Side-chain replacements in a minibinder against bacterial EBSC protein

Target, EBSC protein: MSVEKVREYLKQFNKENDIKEMDESTATVELAALALDTEEARIAKSLSFYNGDGAMVIVVAGDAKIDNRKFKDYFGFKARMLSPEDTKKFTGHEVGGVCPFALPDNVKVYLDVSMKRFETMFPACGSGNSAIELTLDELEETSKSNTWIDVCKNW

Starting binder: DLKRELRRLLKRNRRAHFEVMADLYLERYGADDEEVQETFAQIALVLRGEYTADDQDEIGDILIDDLFDDD

Modelled complex:
Amino acid sequence: MSVEKVREYLKQFNKENDIKEMDESTATVELAALALDTEEARIAKSLSFYNGDGAMVIVVAGDAKIDNRKFKDYFGFKARMLSPEDTKKFTGHEVGGVCPFALPDNVKVYLDVSMKRFETMFPACGSGNSAIELTLDELEETSKSNTWIDVCKNW
Amino acid sequence: DLKRELRRLLKRNRRAHFEVMADLYLERYGADDEEVQETFAQIALVLRGEYTADDQDEIGDILIDDLFDDD
């Protein structure tokens, strides 16, 4: 998946012109925070996991880590991150550019409460050098999810 | 304790961390365990550099917690 596909997707929300494309890499939380001149906690990480024979995406704050116990209690199975091949196959995004936008309809998006500490967050936009600043309401709208969960620690 | 040292190793030397985790999983569960085989496949992808640094850190933390959260 490319930033162009995410830009096309975001047109339905009038956000296609809000994408920030950078000269620097934003493929990690540390790099993204430096490039965007913000704290790591405000970078929204999109983590992809197996969900049966398919996938799901959980969006979390940049300083948050998955808590295995909370994850298992909520979903009923252990957390197992997608392989790079299955990331591309199931989400259409490359490793380093996974985001909650332009996902196939059968990939569910969950939003972690670690992001509710902030008014805006910075998710990636389908490449290792793109991001967008969104309010939490805008994130719900653009990710097509209003499902908030509590499956992280360290935040 | 071992859990804390594994977290330090993950930050200091990811390759050594994942090699140690592979050994610990093998010792705990045995080579024929399906979970061990899946974990080894994932570790192999990490060691080939196929994940970002952030994903490697997340995978490492998940595997540590999995190994030590057996109650």

All structures and binding effects described here were computed, and none was measured.

1. The first candidate was R7Q+D54G. Binder Arg7 sat near the like-charged target Lys153, while Asp54, in the binder's fourth helix, lay against target Thr28 and Val29 and hydrogen-bonded to the Val29 backbone. The pair was predicted to weaken binding. Gln7 made no steady contact and Gly54 only grazed Thr28. Losing the hydrogen bond was a plausible cause, though neither replacement was tested alone.

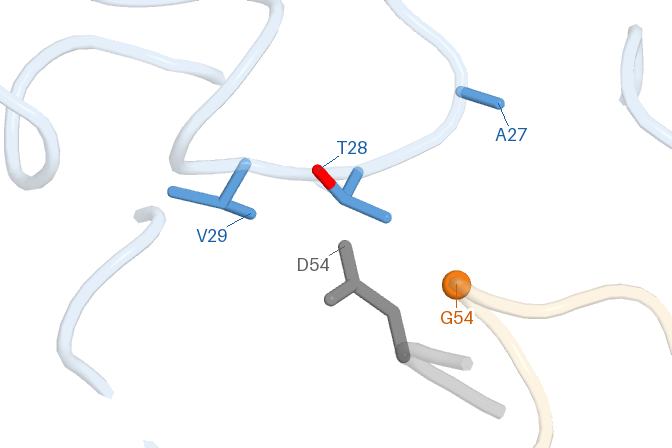
D54G near target Ala27, Thr28 and Val29, with the old side chain gray, the new residue orange and target residues blue. Only one of the repeated predictions is pictured each time, with dashes for its possible hydrogen bonds; the text goes by what most predictions agree on, which may be fewer bonds.

2. D66N neutralized a fourth-helix aspartate that formed a salt bridge with target Lys78. It underperformed the starting design in silico. Asn66 still touched Lys78 and gained a hydrogen bond to the target's Ala79 backbone. The missing charge may have mattered here, but several other contacts shifted too, leaving the cause unclear.

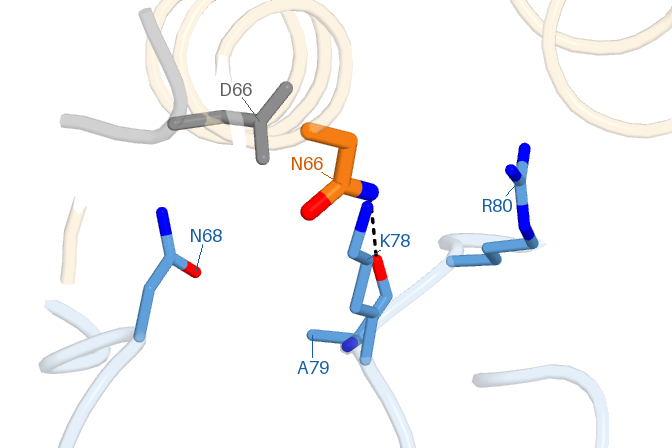
D66N with target Asn68, Lys78, Ala79 and Arg80.

3. E35L replaced the binder's other partner for target Lys78, a glutamate in the third helix. Predicted binding stayed about level, so the starting design was retained. Leu35 found no steady contact, and binder Asp66 also lost its bridge to Lys78, suggesting that pairing with this lysine was dispensable.

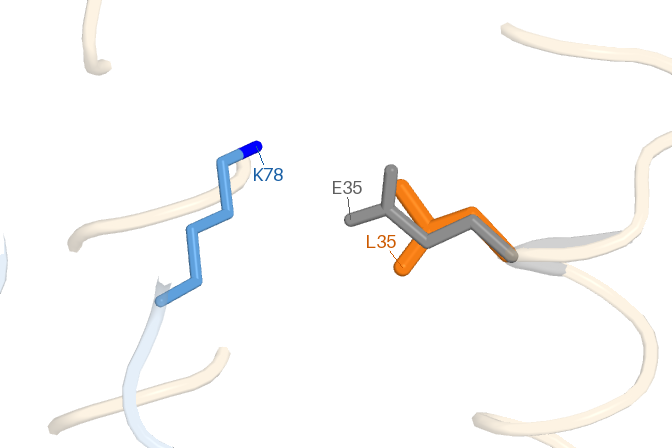
E35L beside target Lys78.

4. E50I+Y51S altered the loop before the fourth helix. Binder Glu50 grazed target Pro84 and Val95, while Tyr51 rested on target Ser83 and Pro84 and hydrogen-bonded to the Leu82 backbone. This candidate was expected to hurt badly. It could not be placed reliably on the target. Serine lacks tyrosine's ring and reach, a likely explanation, although E50I may have contributed.

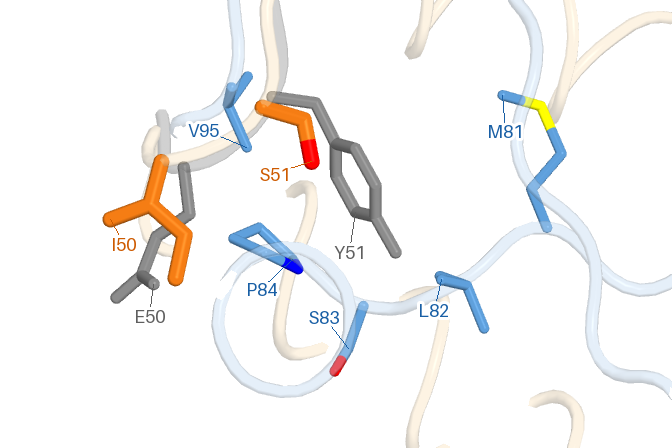
E50I+Y51S with target Leu82, Ser83, Pro84 and Val95.

5. D57A replaced a fourth-helix aspartate that only brushed target Lys65. It was predicted to strengthen binding and became the best design so far. Ala57 brushed the same lysine, and binder Asp61 lost its salt bridge to target Lys153, so the contacts did not explain the gain. Alanine may have steadied the helix or eased repulsion within this acidic stretch.

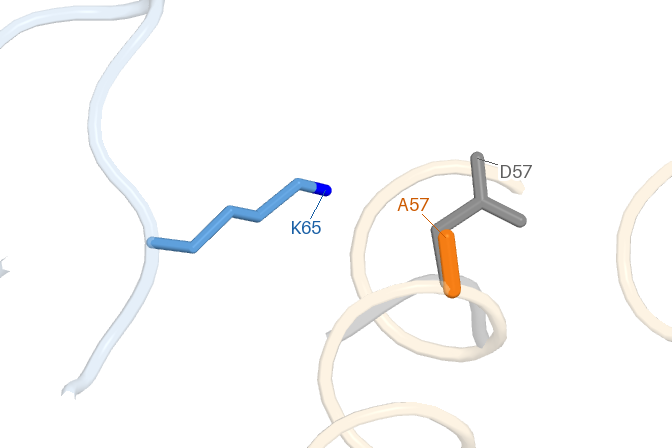
D57A beside target Lys65.

6. Next came D55Y+D69E. Binder Asp55 lay against target Met81, and Asp69, near the binder's end, scarcely reached target Arg69. In silico, the pair greatly underperformed the best design so far. Tyr55 contacted target Met81, Pro84 and Val95 and bonded to the Leu82 backbone, while Glu69 had no steady partner. Binder Tyr51 lost its own Leu82 bond and Thr52 lost Val95, suggesting that the new ring displaced the loop from its site.

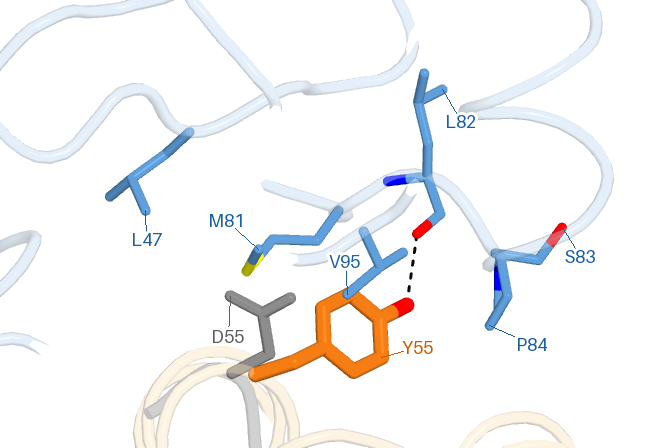
D55Y among target Leu47, Met81, Leu82, Pro84 and Val95.

7. E58D shortened a fourth-helix glutamate that bridged to target Lys45 and Lys65, lay against Leu47, Ile66 and Met81, and bonded to the Ile66 backbone. The prediction hardly moved, and the replacement was not kept. Asp58 retained only the Lys45 bridge, while binder Ile62 gained contact with target Ile66. That charge pair may have been the most useful of the glutamate's interactions.

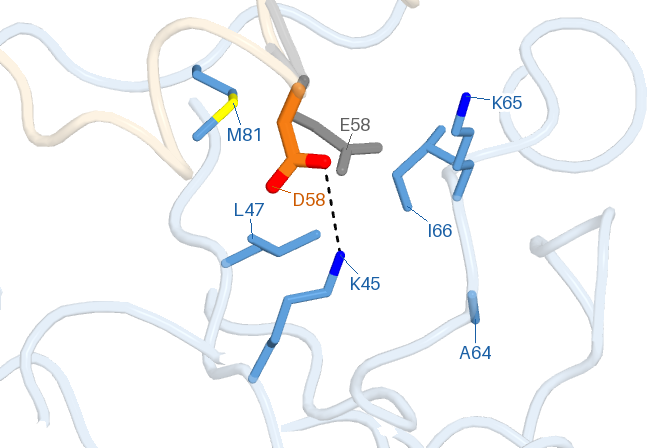
E58D with target Lys45, Leu47, Lys65, Ile66 and Met81.

8. D54Q exchanged the aspartate that touched target Thr28 and bonded to the Val29 backbone. Binding was predicted to weaken. Gln54 kept the Thr28 contact but lost the hydrogen bond, as glycine had. A short, charged acceptor probably suited this backbone site better than a longer, neutral amide.

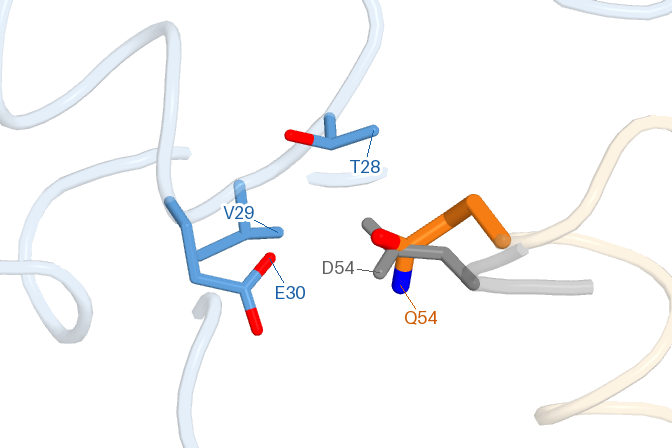
D54Q near target Thr28, Val29 and Glu30.

9. Q42L+D69Y changed two marginal contacts, those of third-helix Gln42 with target Met81 and of binder Asp69 with target Arg69. Together they were expected to hurt. Leu42 had no steady contact, whereas Tyr69 lay against target Arg69 and Lys72 and made a backbone hydrogen bond to the arginine. Binder Glu38 lost its bridge to target Arg80. The extra tail contacts apparently did not offset the costs, whose source was unclear.

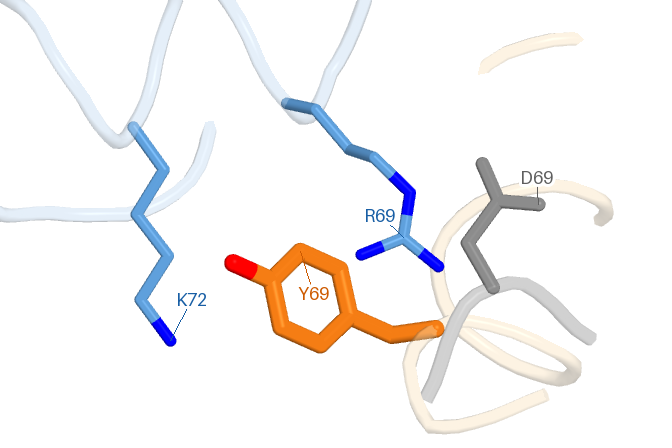
D69Y with target Arg69 and Lys72.

10. In L45W+D65Q, the third-helix leucine had touched target Ser83, and the fourth-helix aspartate had touched target Asn68 and bridged to Lys153. This candidate outperformed the best design so far in silico, and both replacements were carried forward with D57A. Trp45 covered target Pro84 as well as Ser83, and Gln65 hydrogen-bonded to the backbones of target Ile66 and Asn68. Binder Asp61 regained Lys153, and Glu50 settled against Pro84. Broader packing and new backbone bonds were both plausible contributors, but their effects could not be separated.

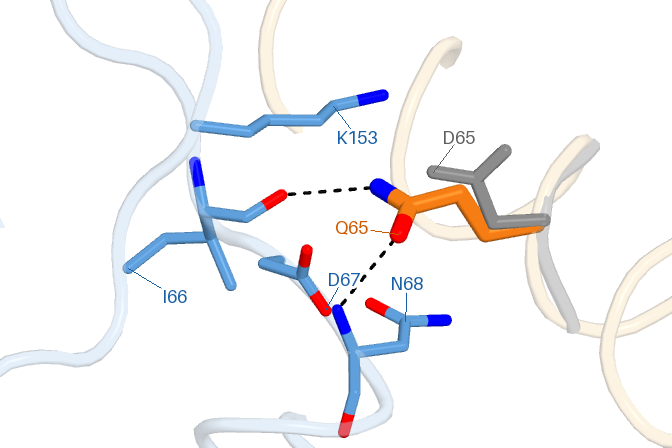
D65Q with target Ile66, Asp67, Asn68 and Lys153.

11. Q42Y+D66N replaced the glutamine that skimmed target Met81 and the aspartate paired with target Lys78. Computed binding was essentially unchanged, and neither was adopted. Tyr42 lay against Met81 and bonded to its backbone. Asn66 only grazed target Asn68 and Lys78, while binder Glu38 picked up a bridge to that lysine. Gains and losses may have cancelled, or each may have been small.

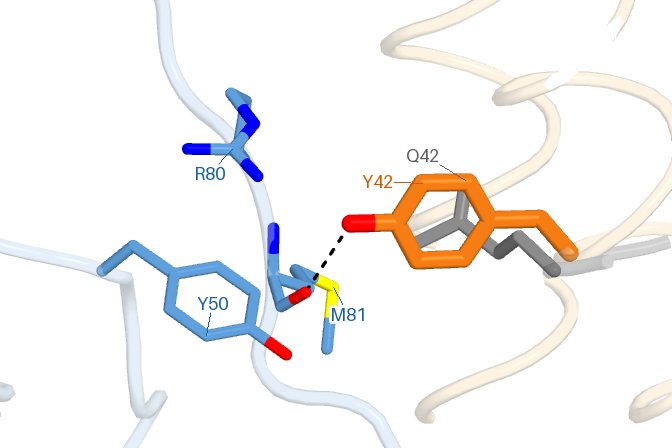
Q42Y near target Tyr50, Arg80 and Met81.

12. D66N+D70N removed two binder charges, one paired with target Lys78 and one without a steady partner. It was expected to make little difference and was set aside. Asn66 again made only glancing contacts, and Asn70 stayed free. The Lys78 bridge therefore seemed unnecessary in this background, although D66N had underperformed in the starting design.

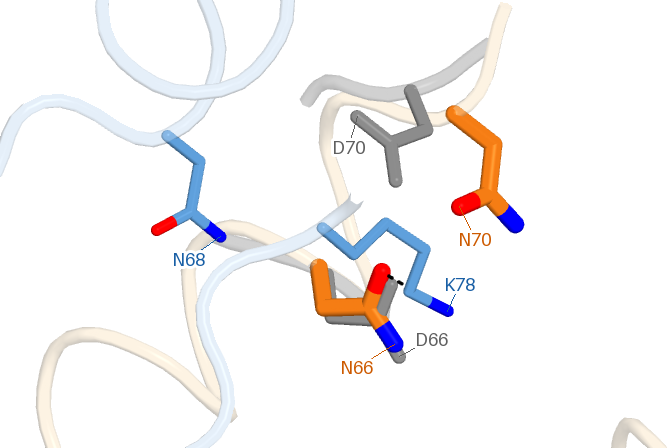
D66N+D70N with target Asn68 and Lys78.

13. I62R+D69E followed. Fourth-helix Ile62 nestled against target Ile66 and Met81 and made a backbone hydrogen bond to Asn68, while binder Asp69 now had no steady contact. The combination was predicted to weaken binding. Arg62 kept the hydrogen bond but rested on target Ala79 instead, Glu69 skimmed target Asn68 and Arg69, and binder Glu58 lost its bridge to target Lys45. A positive charge probably fitted poorly on a hydrophobic patch ringed by basic residues.

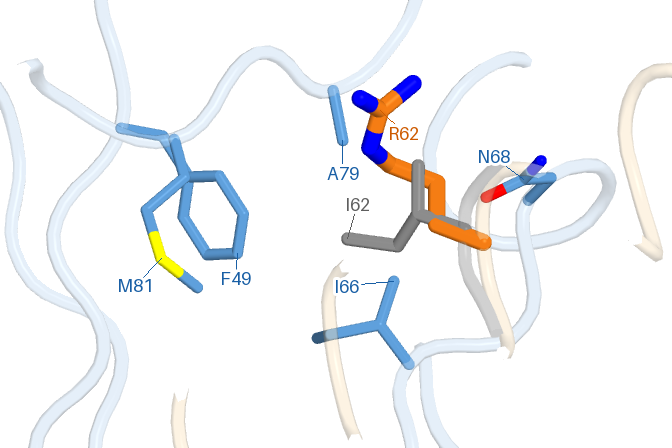
I62R among target Phe49, Ile66, Asn68, Ala79 and Met81.

14. E38D+A57L shortened the third-helix glutamate paired with target Arg80 and enlarged the alanine near target Lys65. It roughly matched the best design so far in silico, without replacing it. Asp38 lost the salt bridge and Leu57 still only brushed Lys65, suggesting that both positions were tolerant.

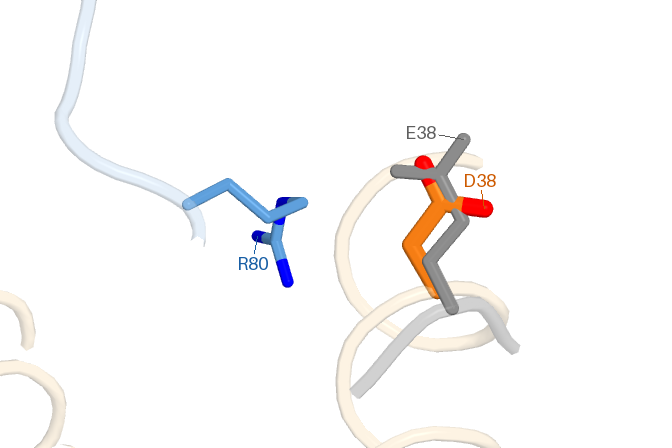
E38D beside target Arg80.

15. Y51M+D66F replaced the loop tyrosine, which touched target Pro84 and bonded to the Leu82 backbone, along with the aspartate paired with target Lys78. Predicted binding weakened sharply. No reliable bound arrangement emerged, so new contacts could not be read. Methionine cannot reproduce the hydroxyl's hydrogen bond, and the parallel with candidate 4 pointed to Tyr51, though its loss was never tested alone.

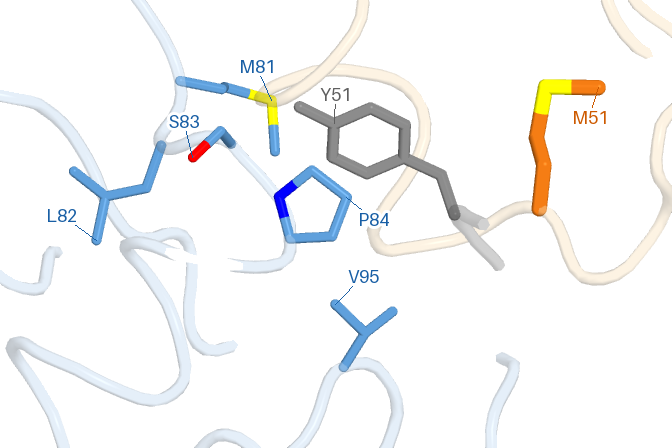
Y51M laid onto the earlier design's pose, with target Met81, Leu82, Ser83, Pro84 and Val95.

16. D55F+Q65H put rings where binder Asp55 touched target Met81 and binder Gln65 bonded to the target backbone at Ile66 and Asn68. This was expected to hurt severely, and the binder's placement became uncertain. As in candidate 6, an aromatic residue at position 55 may have crowded the loop. Histidine may also have failed to reproduce glutamine's hydrogen bonds.

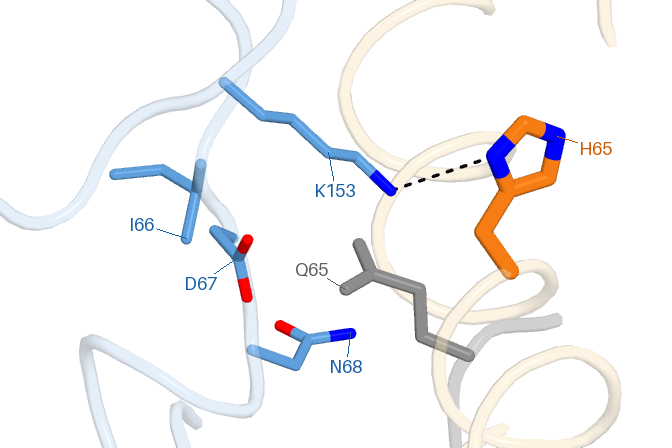
Q65H with target Ile66, Asp67, Asn68 and Lys153.

17. T52Y+I59A changed a loop threonine resting on target Val95 and a fourth-helix isoleucine resting on target Met81. The candidate underperformed by a wide margin in silico. Tyr52 still contacted Val95, but Ala59 scarcely reached Met81. Lost hydrophobic packing was the likelier cause, although a cost from the bulkier loop could not be excluded.

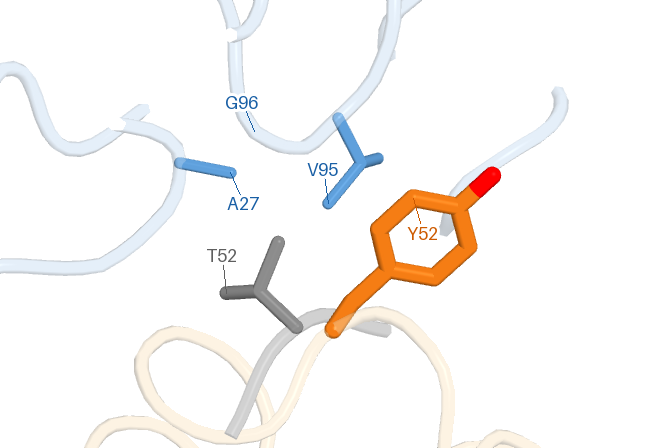
T52Y near target Ala27, Val95 and Gly96.

The best design overall was candidate 10, carrying L45W+D57A+D65Q: DLKRELRRLLKRNRRAHFEVMADLYLERYGADDEEVQETFAQIAWVLRGEYTADDQAEIGDILIQDLFDDD

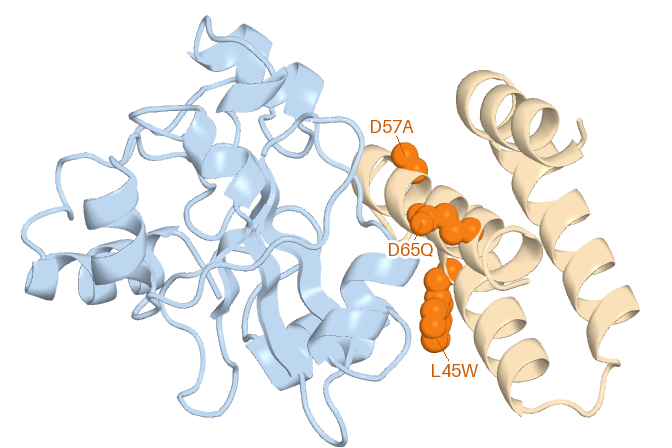
The final complex, with the target pale blue, the binder pale orange and the side chains of L45W+D57A+D65Q as orange spheres.

The predictions favored a binder that covered target Met81 and Ile66 with branched hydrophobic side chains, Ile59 and Ile62, and surrounded them with hydrogen bonds to the target backbone. Those came from binder Tyr51 to target Leu82, binder Asp54 to target Val29, and binder Gln65 to target Ile66 and Asn68. They also favored Trp45 over target Ser83 and Pro84, tested only alongside Gln65, and a neutral, helix-friendly residue at binder position 57. Much of this rested on paired replacements, with single-replacement support for Asp54 and Ala57.

Either acid at binder position 58 served to pair with target Lys45, while the bridges to target Lys78 and Arg80 could often be lost at little predicted cost. The changes to avoid in the binder appeared to be removing Tyr51 or Asp54, placing an aromatic ring at 55, shrinking Ile59 and putting a positive charge at 62.